The target was the YCII-related domain-containing protein from Edaphobacter sp. 4G125.

Target sequence: MFFFLKLIPPRSSFAADMNPQERDLMQQHVVHIRSYFESGSVLAFGPVLAPEGSFGMAILNVPDLSAAQNILETDPSVVAGLNRFEIYPMHLGGAQGARESS

Starting nanobody, numbered sequentially along the chain: EVKLVESGGGLVQPGGSLRLSCAASGSISSLYLMGWYRQTPGKQRDLVADITSAGITKYGDSVKGRFTISRDNTKNTVYLQMNSLKPEDTAVYYCYGLADWFLNYWGQGTQVTVSS

Predicted starting complex, target first:
């Protein structure tokens, strides 16, 4: 199954004003997401640079909603209460590699 | 580890121009945004301008039309051309970068003083 993940930072200015503790949690978050990317459960991920505040996105390929929720509920930034998340089931219409490399 | 090194600050008369540079070094393969904030004593840092690796720019309202941000991805350097400078532009200018997901990096700051 495929899922769209939105990772929501605590404030719209977060990228510019995170404190040292928040920055440490974000380093752990990056390690967490990248590990699932390397294992194939995360197909794509990265920041969305929205004018009113950036947020994170990921496309998940996992067996069910429970598996998708477990990825996020074990994310150190979510466990610590820094980031929130939203998960939506989706149909994947297609995917290609990054255009910069093609 | 990313390191940001600023240059080009100084003293200039009103109506004058300065060009700031910021060179990034270290593990810089994922710097997707670079730019400038400025700060006066007792105030918060304010966005001056930023630019993505794809060349998308954003400007603070008080500098729009007077300042131009540009980026050389081959040198991992961002530039701020500051024209028609005003006394209100006097501040410490900090280089700023975003890498990975939202890991931020800051330069040491360079003083810009606009005084007649």
């Amino acid at each position: 199954m495929f899922f769209f993940l939105k990772l929501i930072p605590p404030r719209s200015s977060f990228a510019a004003d995170m404190n040292p503790q928040e920055r440490d949690l974000m380093q752990q978050h990056v390690v967490h997401i990248r590990s699932y990317f390397e294992s194939g459960s995360v197909l794509a991920f990265g920041p969305v640079l929205a004018p009113e505040g950036s947020f994170g996105m990921a496309i998940l390929n996992v067996p069910d909603l429970s598996a998708a929720q477990n990825i996020l509920e074990t994310d150190p930034s979510v466990v610590a209460g820094l980031n929130r998340f939203e998960i939506y089931p989706m149909h994947l219409g297609g995917a290609q590699g990054a255009r910069e490399s093609s | 580890e990313v390191k940001l090194v600023e240059s080009g600050g100084g003293l200039v008369q009103p109506g004058g121009s300065l060009r700031l540079s910021c060179a990034a070094s270290g593990s810089i393969s994922s710097l997707y945004l670079m730019g400038w904030y400025r700060q006066t004593p007792g105030k918060q840092r304010d966005l001056v301008a930023d630019i993505t690796s794809a060349g998308i720019t954003k400007y603070g309202d008080s500098v729009k039309g007077r300042f131009t941000i540009s980026r050389d991805n081959t040198k991992n350097t961002v530039y701020l051309q500051m024209n028609s400078l005003k006394p209100e532009d006097t501040a410490v200018y900090y280089c700023y970068g975003l890498a990975d997901w939202f890991l931020n990096y800051w330069g040491q700051g360079t003083q810009v003083t606009v005084s007649s």

Every structure and outcome here reflects how a prediction model saw the interface, and none was measured at the bench.

The first step, Y105W in the binder's CDR3, gave a poorer predicted binder. Tryptophan offered a larger aromatic surface than tyrosine, but the model could not place either version reliably on the target, so no contacts explained the difference. The starting sequence remained the working design.

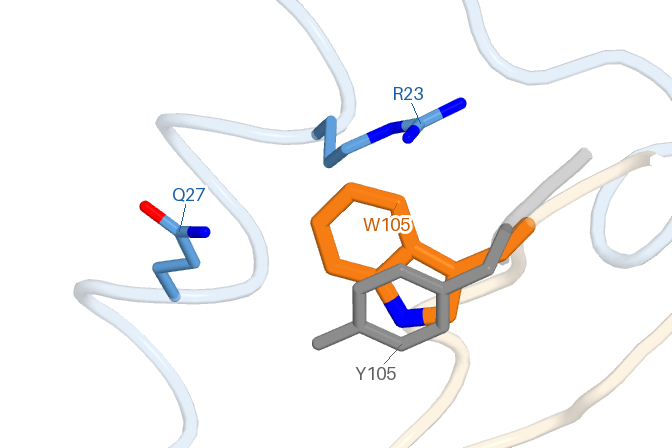
Y105W, with the old side chain in gray, the new one in orange, and target Arg23 and Gln27 in blue. Only one of the repeated predictions is pictured each time, with dashes for its possible hydrogen bonds; a bond that most other predictions lack is treated as absent in the text.

With L98I, also in CDR3, predicted affinity fell. Isoleucine kept leucine's size and hydrophobicity while moving the branch next to the backbone. The binding mode was uncertain before and after, leaving the cause open, and Leu98 stayed.

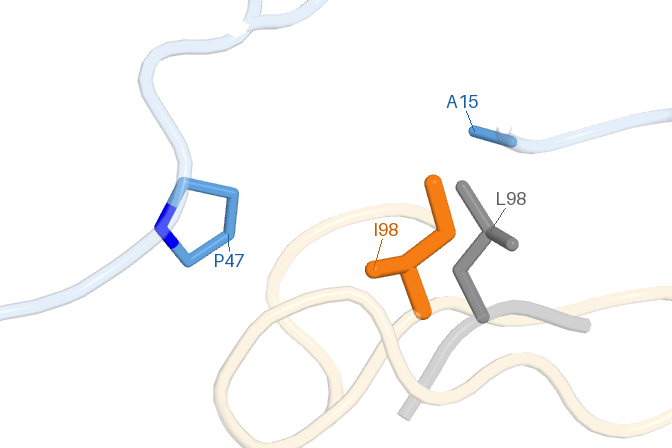
L98I, shown with target Ala15 and Pro47.

K58Y in CDR2 made the nanobody less likely to bind, by the model. It traded a flexible, positively charged side chain for a neutral aromatic one. Neither version had a dependable interface to interpret, and the replacement was dropped.

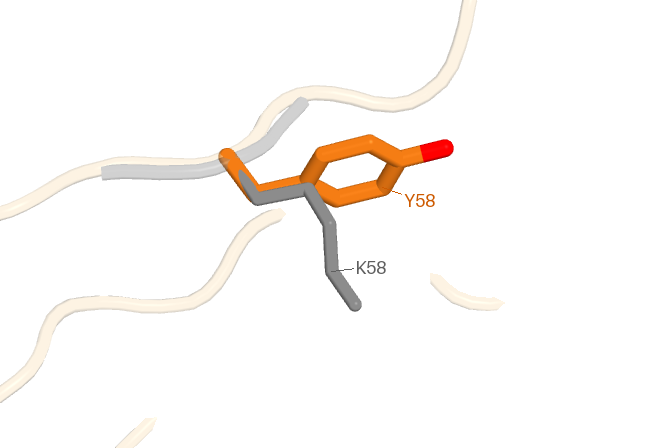
K58Y, with the old binder laid onto the new pose and no target residue close enough to draw.

The predicted effect of L103I was negative. This CDR3 replacement altered only the shape of a hydrophobic side chain, and with the docking still unresolved, no particular contact could be blamed. The binder kept Leu103.

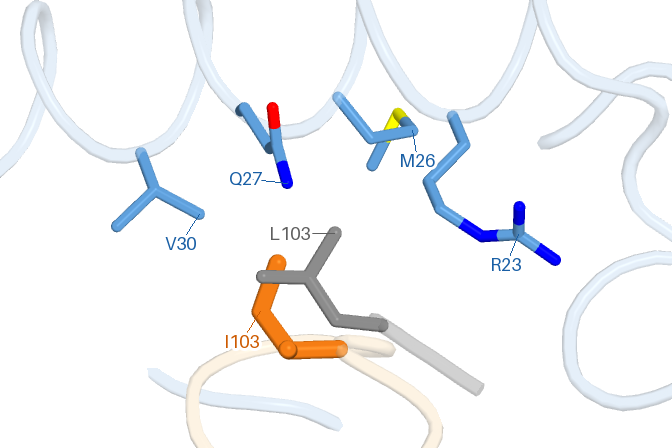
L103I, shown with target Arg23, Met26, Gln27 and Val30.

Next came Y96F in CDR3, and predicted affinity rose. With the tyrosine hydroxyl gone, the model settled on a binding mode in which Phe96 rested against target Ala15 and Ala16. A plain hydrocarbon ring probably suited these small, nonpolar helix residues better than one with a polar tip. Y96F entered the working design.

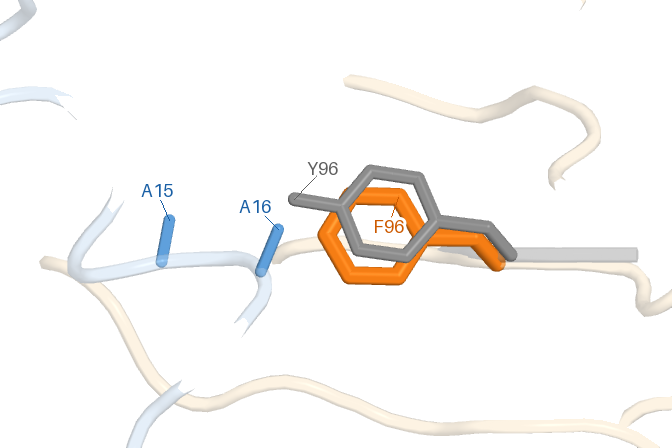
Y96F, shown with target Ala15 and Ala16.

Y105W was tried on this new background and gave a far poorer predicted binder. Tyr105 had only grazed target Arg23, yet with tryptophan the model lost confidence in the whole arrangement. So light a contact did not explain so large a drop. Tyr105 was retained.

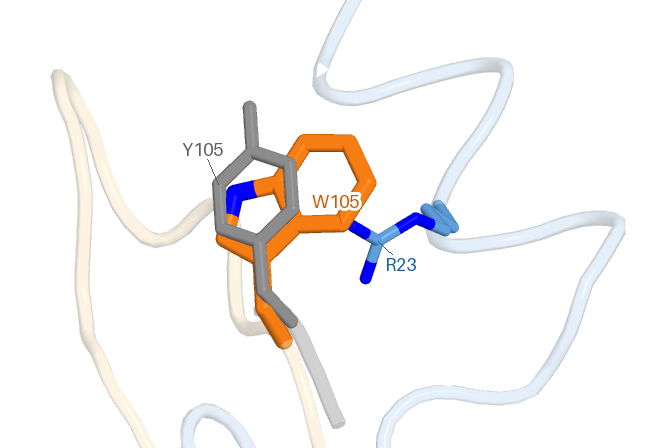
Y105W, shown with target Arg23.

With D100N in CDR3, predicted affinity fell sharply. Asp100 had lain against target Val30 and formed a salt bridge with target Arg34, whereas the asparagine variant had no reliable placement. Because asparagine is nearly the same size but neutral, the lost charge was the likeliest cause. The replacement was discarded.

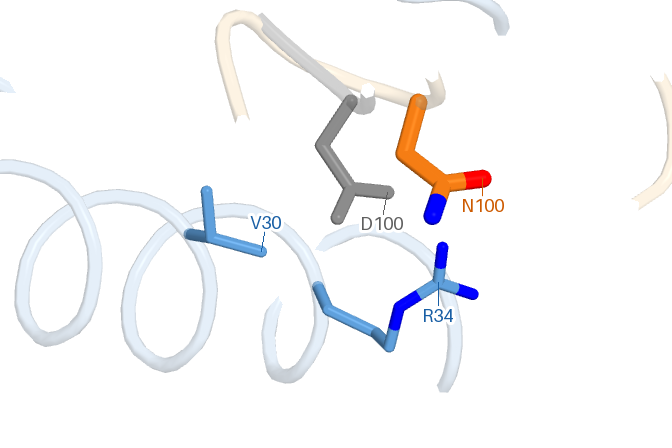
D100N, shown with target Val30 and Arg34.

D100I made binding much less likely, by the model. Isoleucine might have suited the hydrophobic target Val30, but it could not pair with target Arg34, and the docking again became uncertain. Both replacements at this position suggested that the carboxylate mattered, and Asp100 stayed.

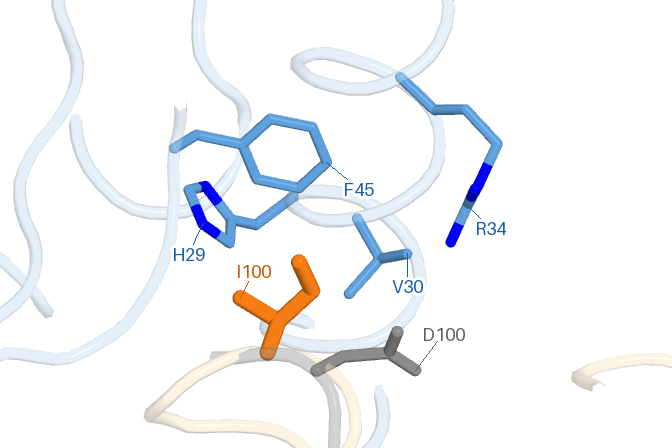
D100I, shown with target His29, Val30, Arg34 and Phe45.

The predicted effect of A99S in CDR3 was positive. Ala99 had made no consistent contact, and Ser99 merely brushed target Pro47. The gains appeared further along the loop, where binder Trp101 now met target Arg34 and binder Phe102 reached target Ala15 and Met18. Serine may have helped indirectly, by favoring a loop shape that seated these aromatic rings better. A99S joined Y96F in the working design.

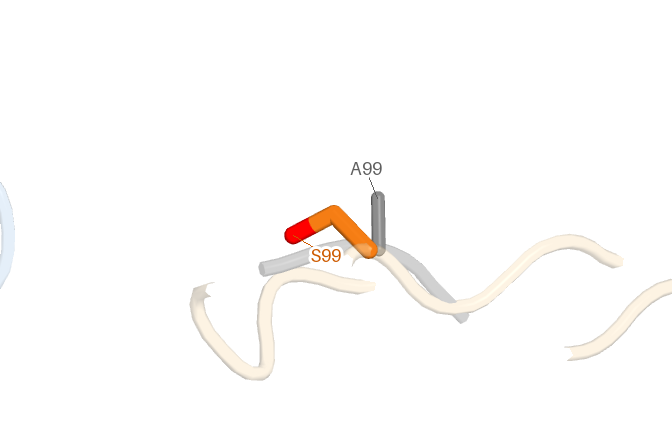
A99S, with no target residue close enough to draw.

Y105W, now made alongside Ser99, left predicted affinity about level. The larger ring turned a glancing touch on target Arg23 into fuller packing, but binder Phe102 lost its contact with target Met18. Gain and loss may have cancelled, and the working design kept Tyr105.

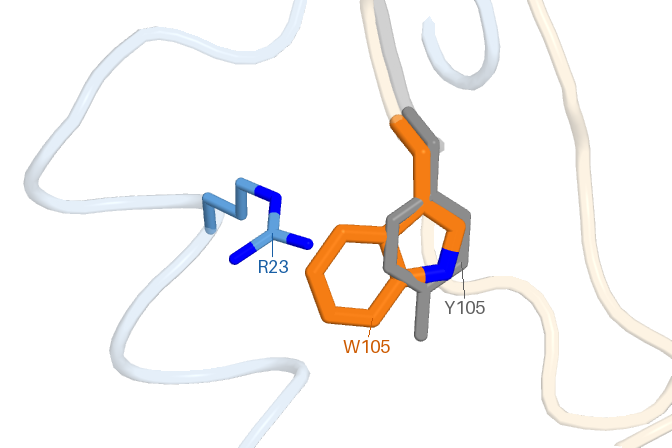
Y105W, shown with target Arg23.

N104G in CDR3 produced a far poorer predicted binder. Asn104 had hydrogen bonded to the backbone of target Ala15, leaned on target Met18, and bonded to target Arg23 through both side chain and backbone. Glycine left no trustworthy binding mode, plausibly because it removed the amide and loosened the loop. It was not kept.

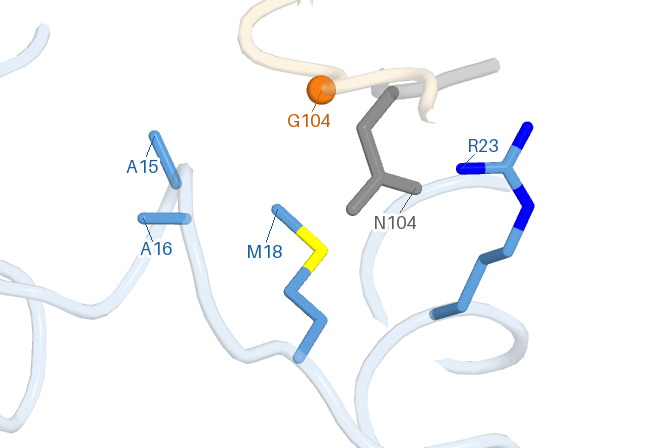
N104G, shown with target Ala15, Ala16, Met18 and Arg23.

F96Y restored the starting residue, and predicted affinity fell. Tyr96 still covered target Ala15 and Ala16, and even added a hydrogen bond to the Ala15 backbone, so the contacts alone did not explain the result. One possibility was that the bond failed to repay the cost of taking the hydroxyl out of water. Phe96 stayed.

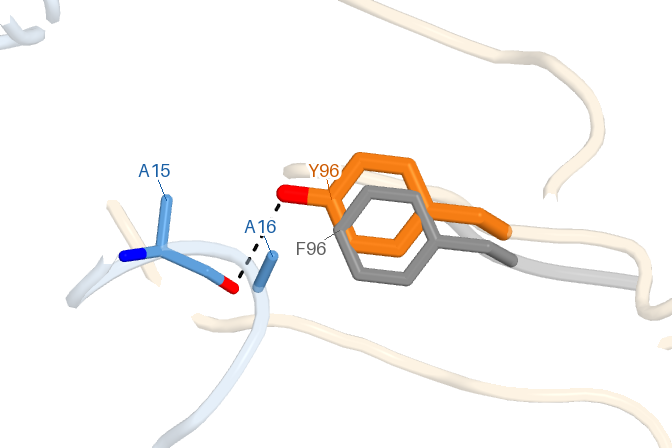
F96Y, shown with target Ala15 and Ala16.

L98N had a strongly negative predicted effect. Leu98 had sat against target Ala15, and with asparagine the model could no longer dock the nanobody convincingly. A polar amide was probably a poor partner for the alanine methyl group, and the replacement was dropped.

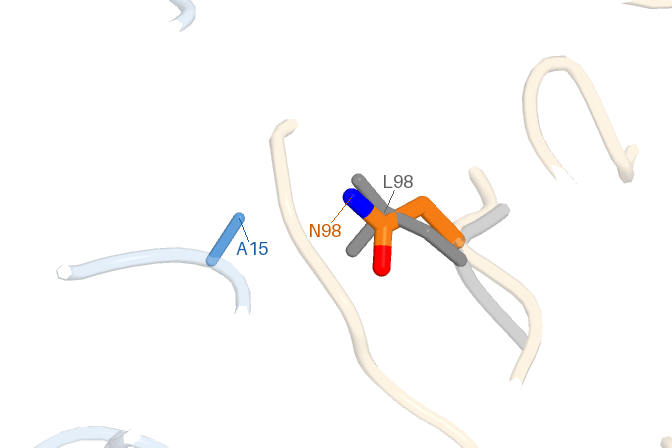
L98N, shown with target Ala15.

After N104M, the nanobody was much less likely to bind, by the model. Methionine could not reproduce the amide's hydrogen bonds to target Ala15 and Arg23, and no clear binding mode remained. Taken with the glycine result, this suggested that the site needed asparagine's polar groups and that filling the space was not enough. Asn104 was retained.

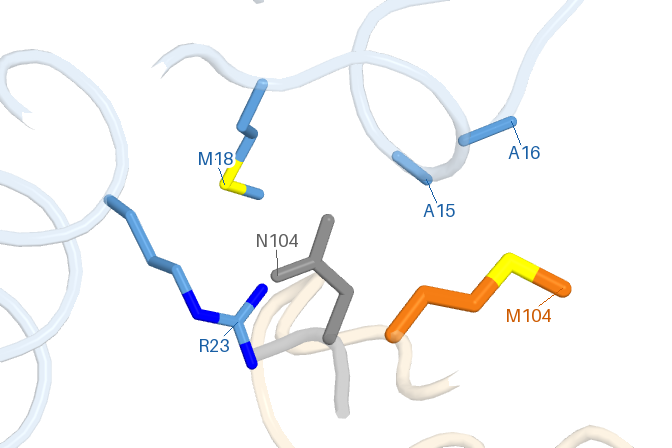
N104M, shown with target Ala15, Ala16, Met18 and Arg23.

The predicted effect of S99N was essentially neutral. Like serine, asparagine only skimmed target Pro47, which suggested that either small polar residue could serve at this lightly engaged position. Ser99 remained in the working design.

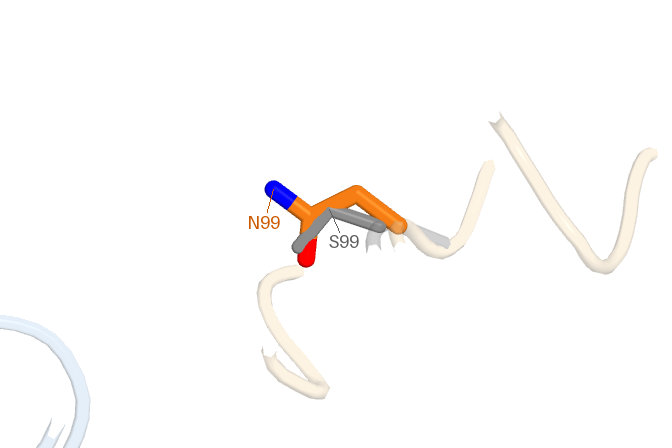
S99N, with no target residue close enough to draw.

Y32T in CDR1 gave a better predicted binder. Thr32 rested on target Pro47 and Leu49 just as Tyr32 had, so no new partner accounted for the gain. The compact threonine may have fitted this hydrophobic patch more comfortably than the bulky ring. Y32T was carried forward with Y96F/A99S.

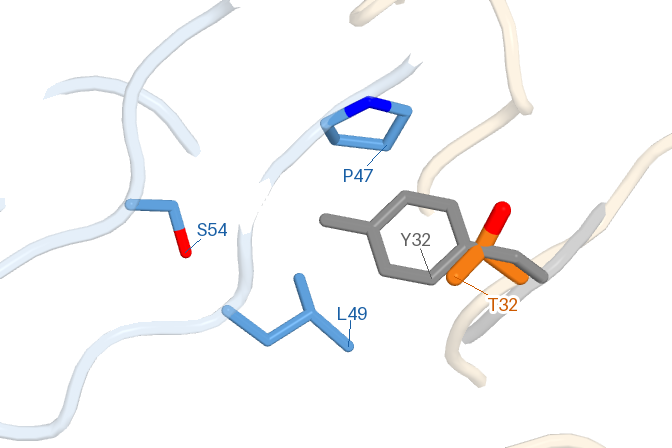
Y32T, shown with target Pro47, Leu49 and Ser54.

With F96S, predicted affinity fell. Serine gave up the ring's contacts with target Ala15 and Ala16, and binder Asn104 lost its hydrogen bond to the Ala15 backbone. Binder Leu98 picked up target Pro47 and binder Phe102 picked up target Gly56, but these apparently did not compensate. Phe96, which seemed to support the neighboring bond as well as its own packing, was kept.

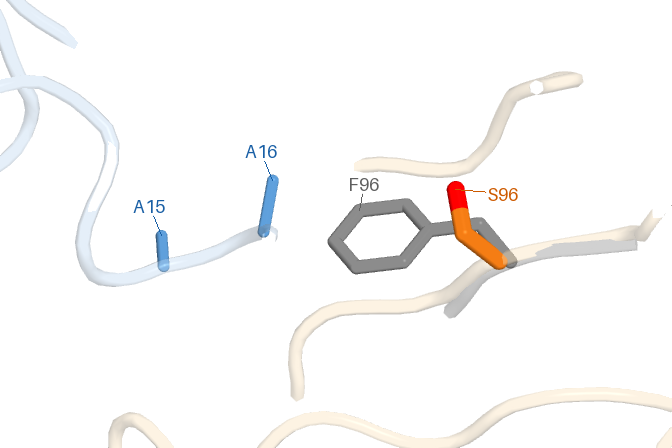
F96S, shown with target Ala15 and Ala16.

L98M had a negative predicted effect. The longer, unbranched methionine lay against target Pro47, whereas leucine had met target Ala15. Since isoleucine and asparagine had also done worse, the position appeared to favor leucine's particular shape along with its hydrophobicity. Leu98 stayed.

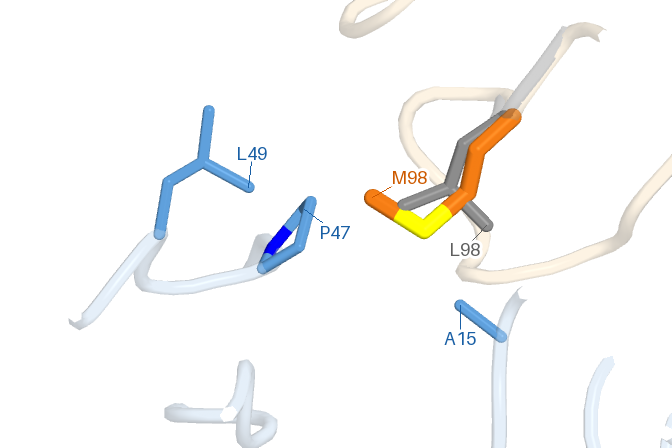
L98M, shown with target Ala15, Pro47 and Leu49.

The best design overall was Y32T/Y96F/A99S. It was a far better predicted binder than the start, although the model was only moderately confident of its interface.

Final sequence: EVKLVESGGGLVQPGGSLRLSCAASGSISSLTLMGWYRQTPGKQRDLVADITSAGITKYGDSVKGRFTISRDNTKNTVYLQMNSLKPEDTAVYYCFGLSDWFLNYWGQGTQVTVSS

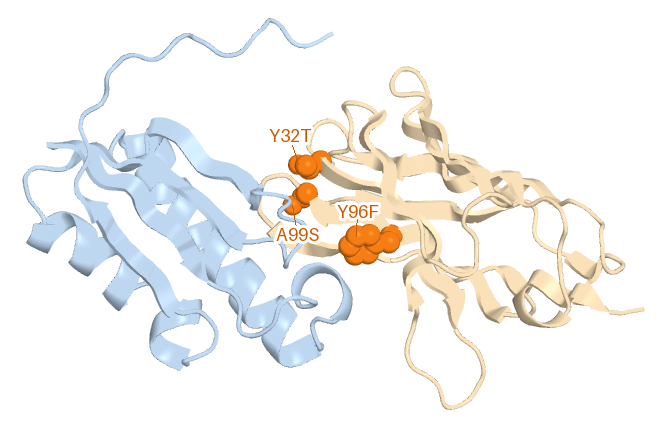
The final complex, with the target in pale blue, the binder in pale orange and the Y32T/Y96F/A99S side chains as orange spheres.

Against this target, the predictions favored a largely hydrophobic interface carried by CDR3. Target Ala15 and Ala16 were covered by binder Phe96 and Leu98, helped by framework Tyr37 and Trp106. Binder Trp101 lay on target Val30, Ile33, Arg34 and Phe45, and binder Leu103 on target Met26, Gln27 and Val30. Between them in the loop, Phe102 nestled among target Phe14, Ala15, Met18, Met26, Pro47, Ser54 and Phe55. The polar anchor was binder Asn104, bonded to target Arg23 and the Ala15 backbone.

Elsewhere on the binder, the model preferred compact threonine at 32, a small polar residue at 99 and aspartate at 100, although the earlier salt bridge to target Arg34 was not among the final design's main contacts. The predictions argued against tyrosine or serine at 96, reshaping Leu98 or Leu103, making 98 polar, neutralizing Asp100 and removing the Asn104 amide. Tyrosine at 58 was also disfavored, and tryptophan at 105 was neutral at best.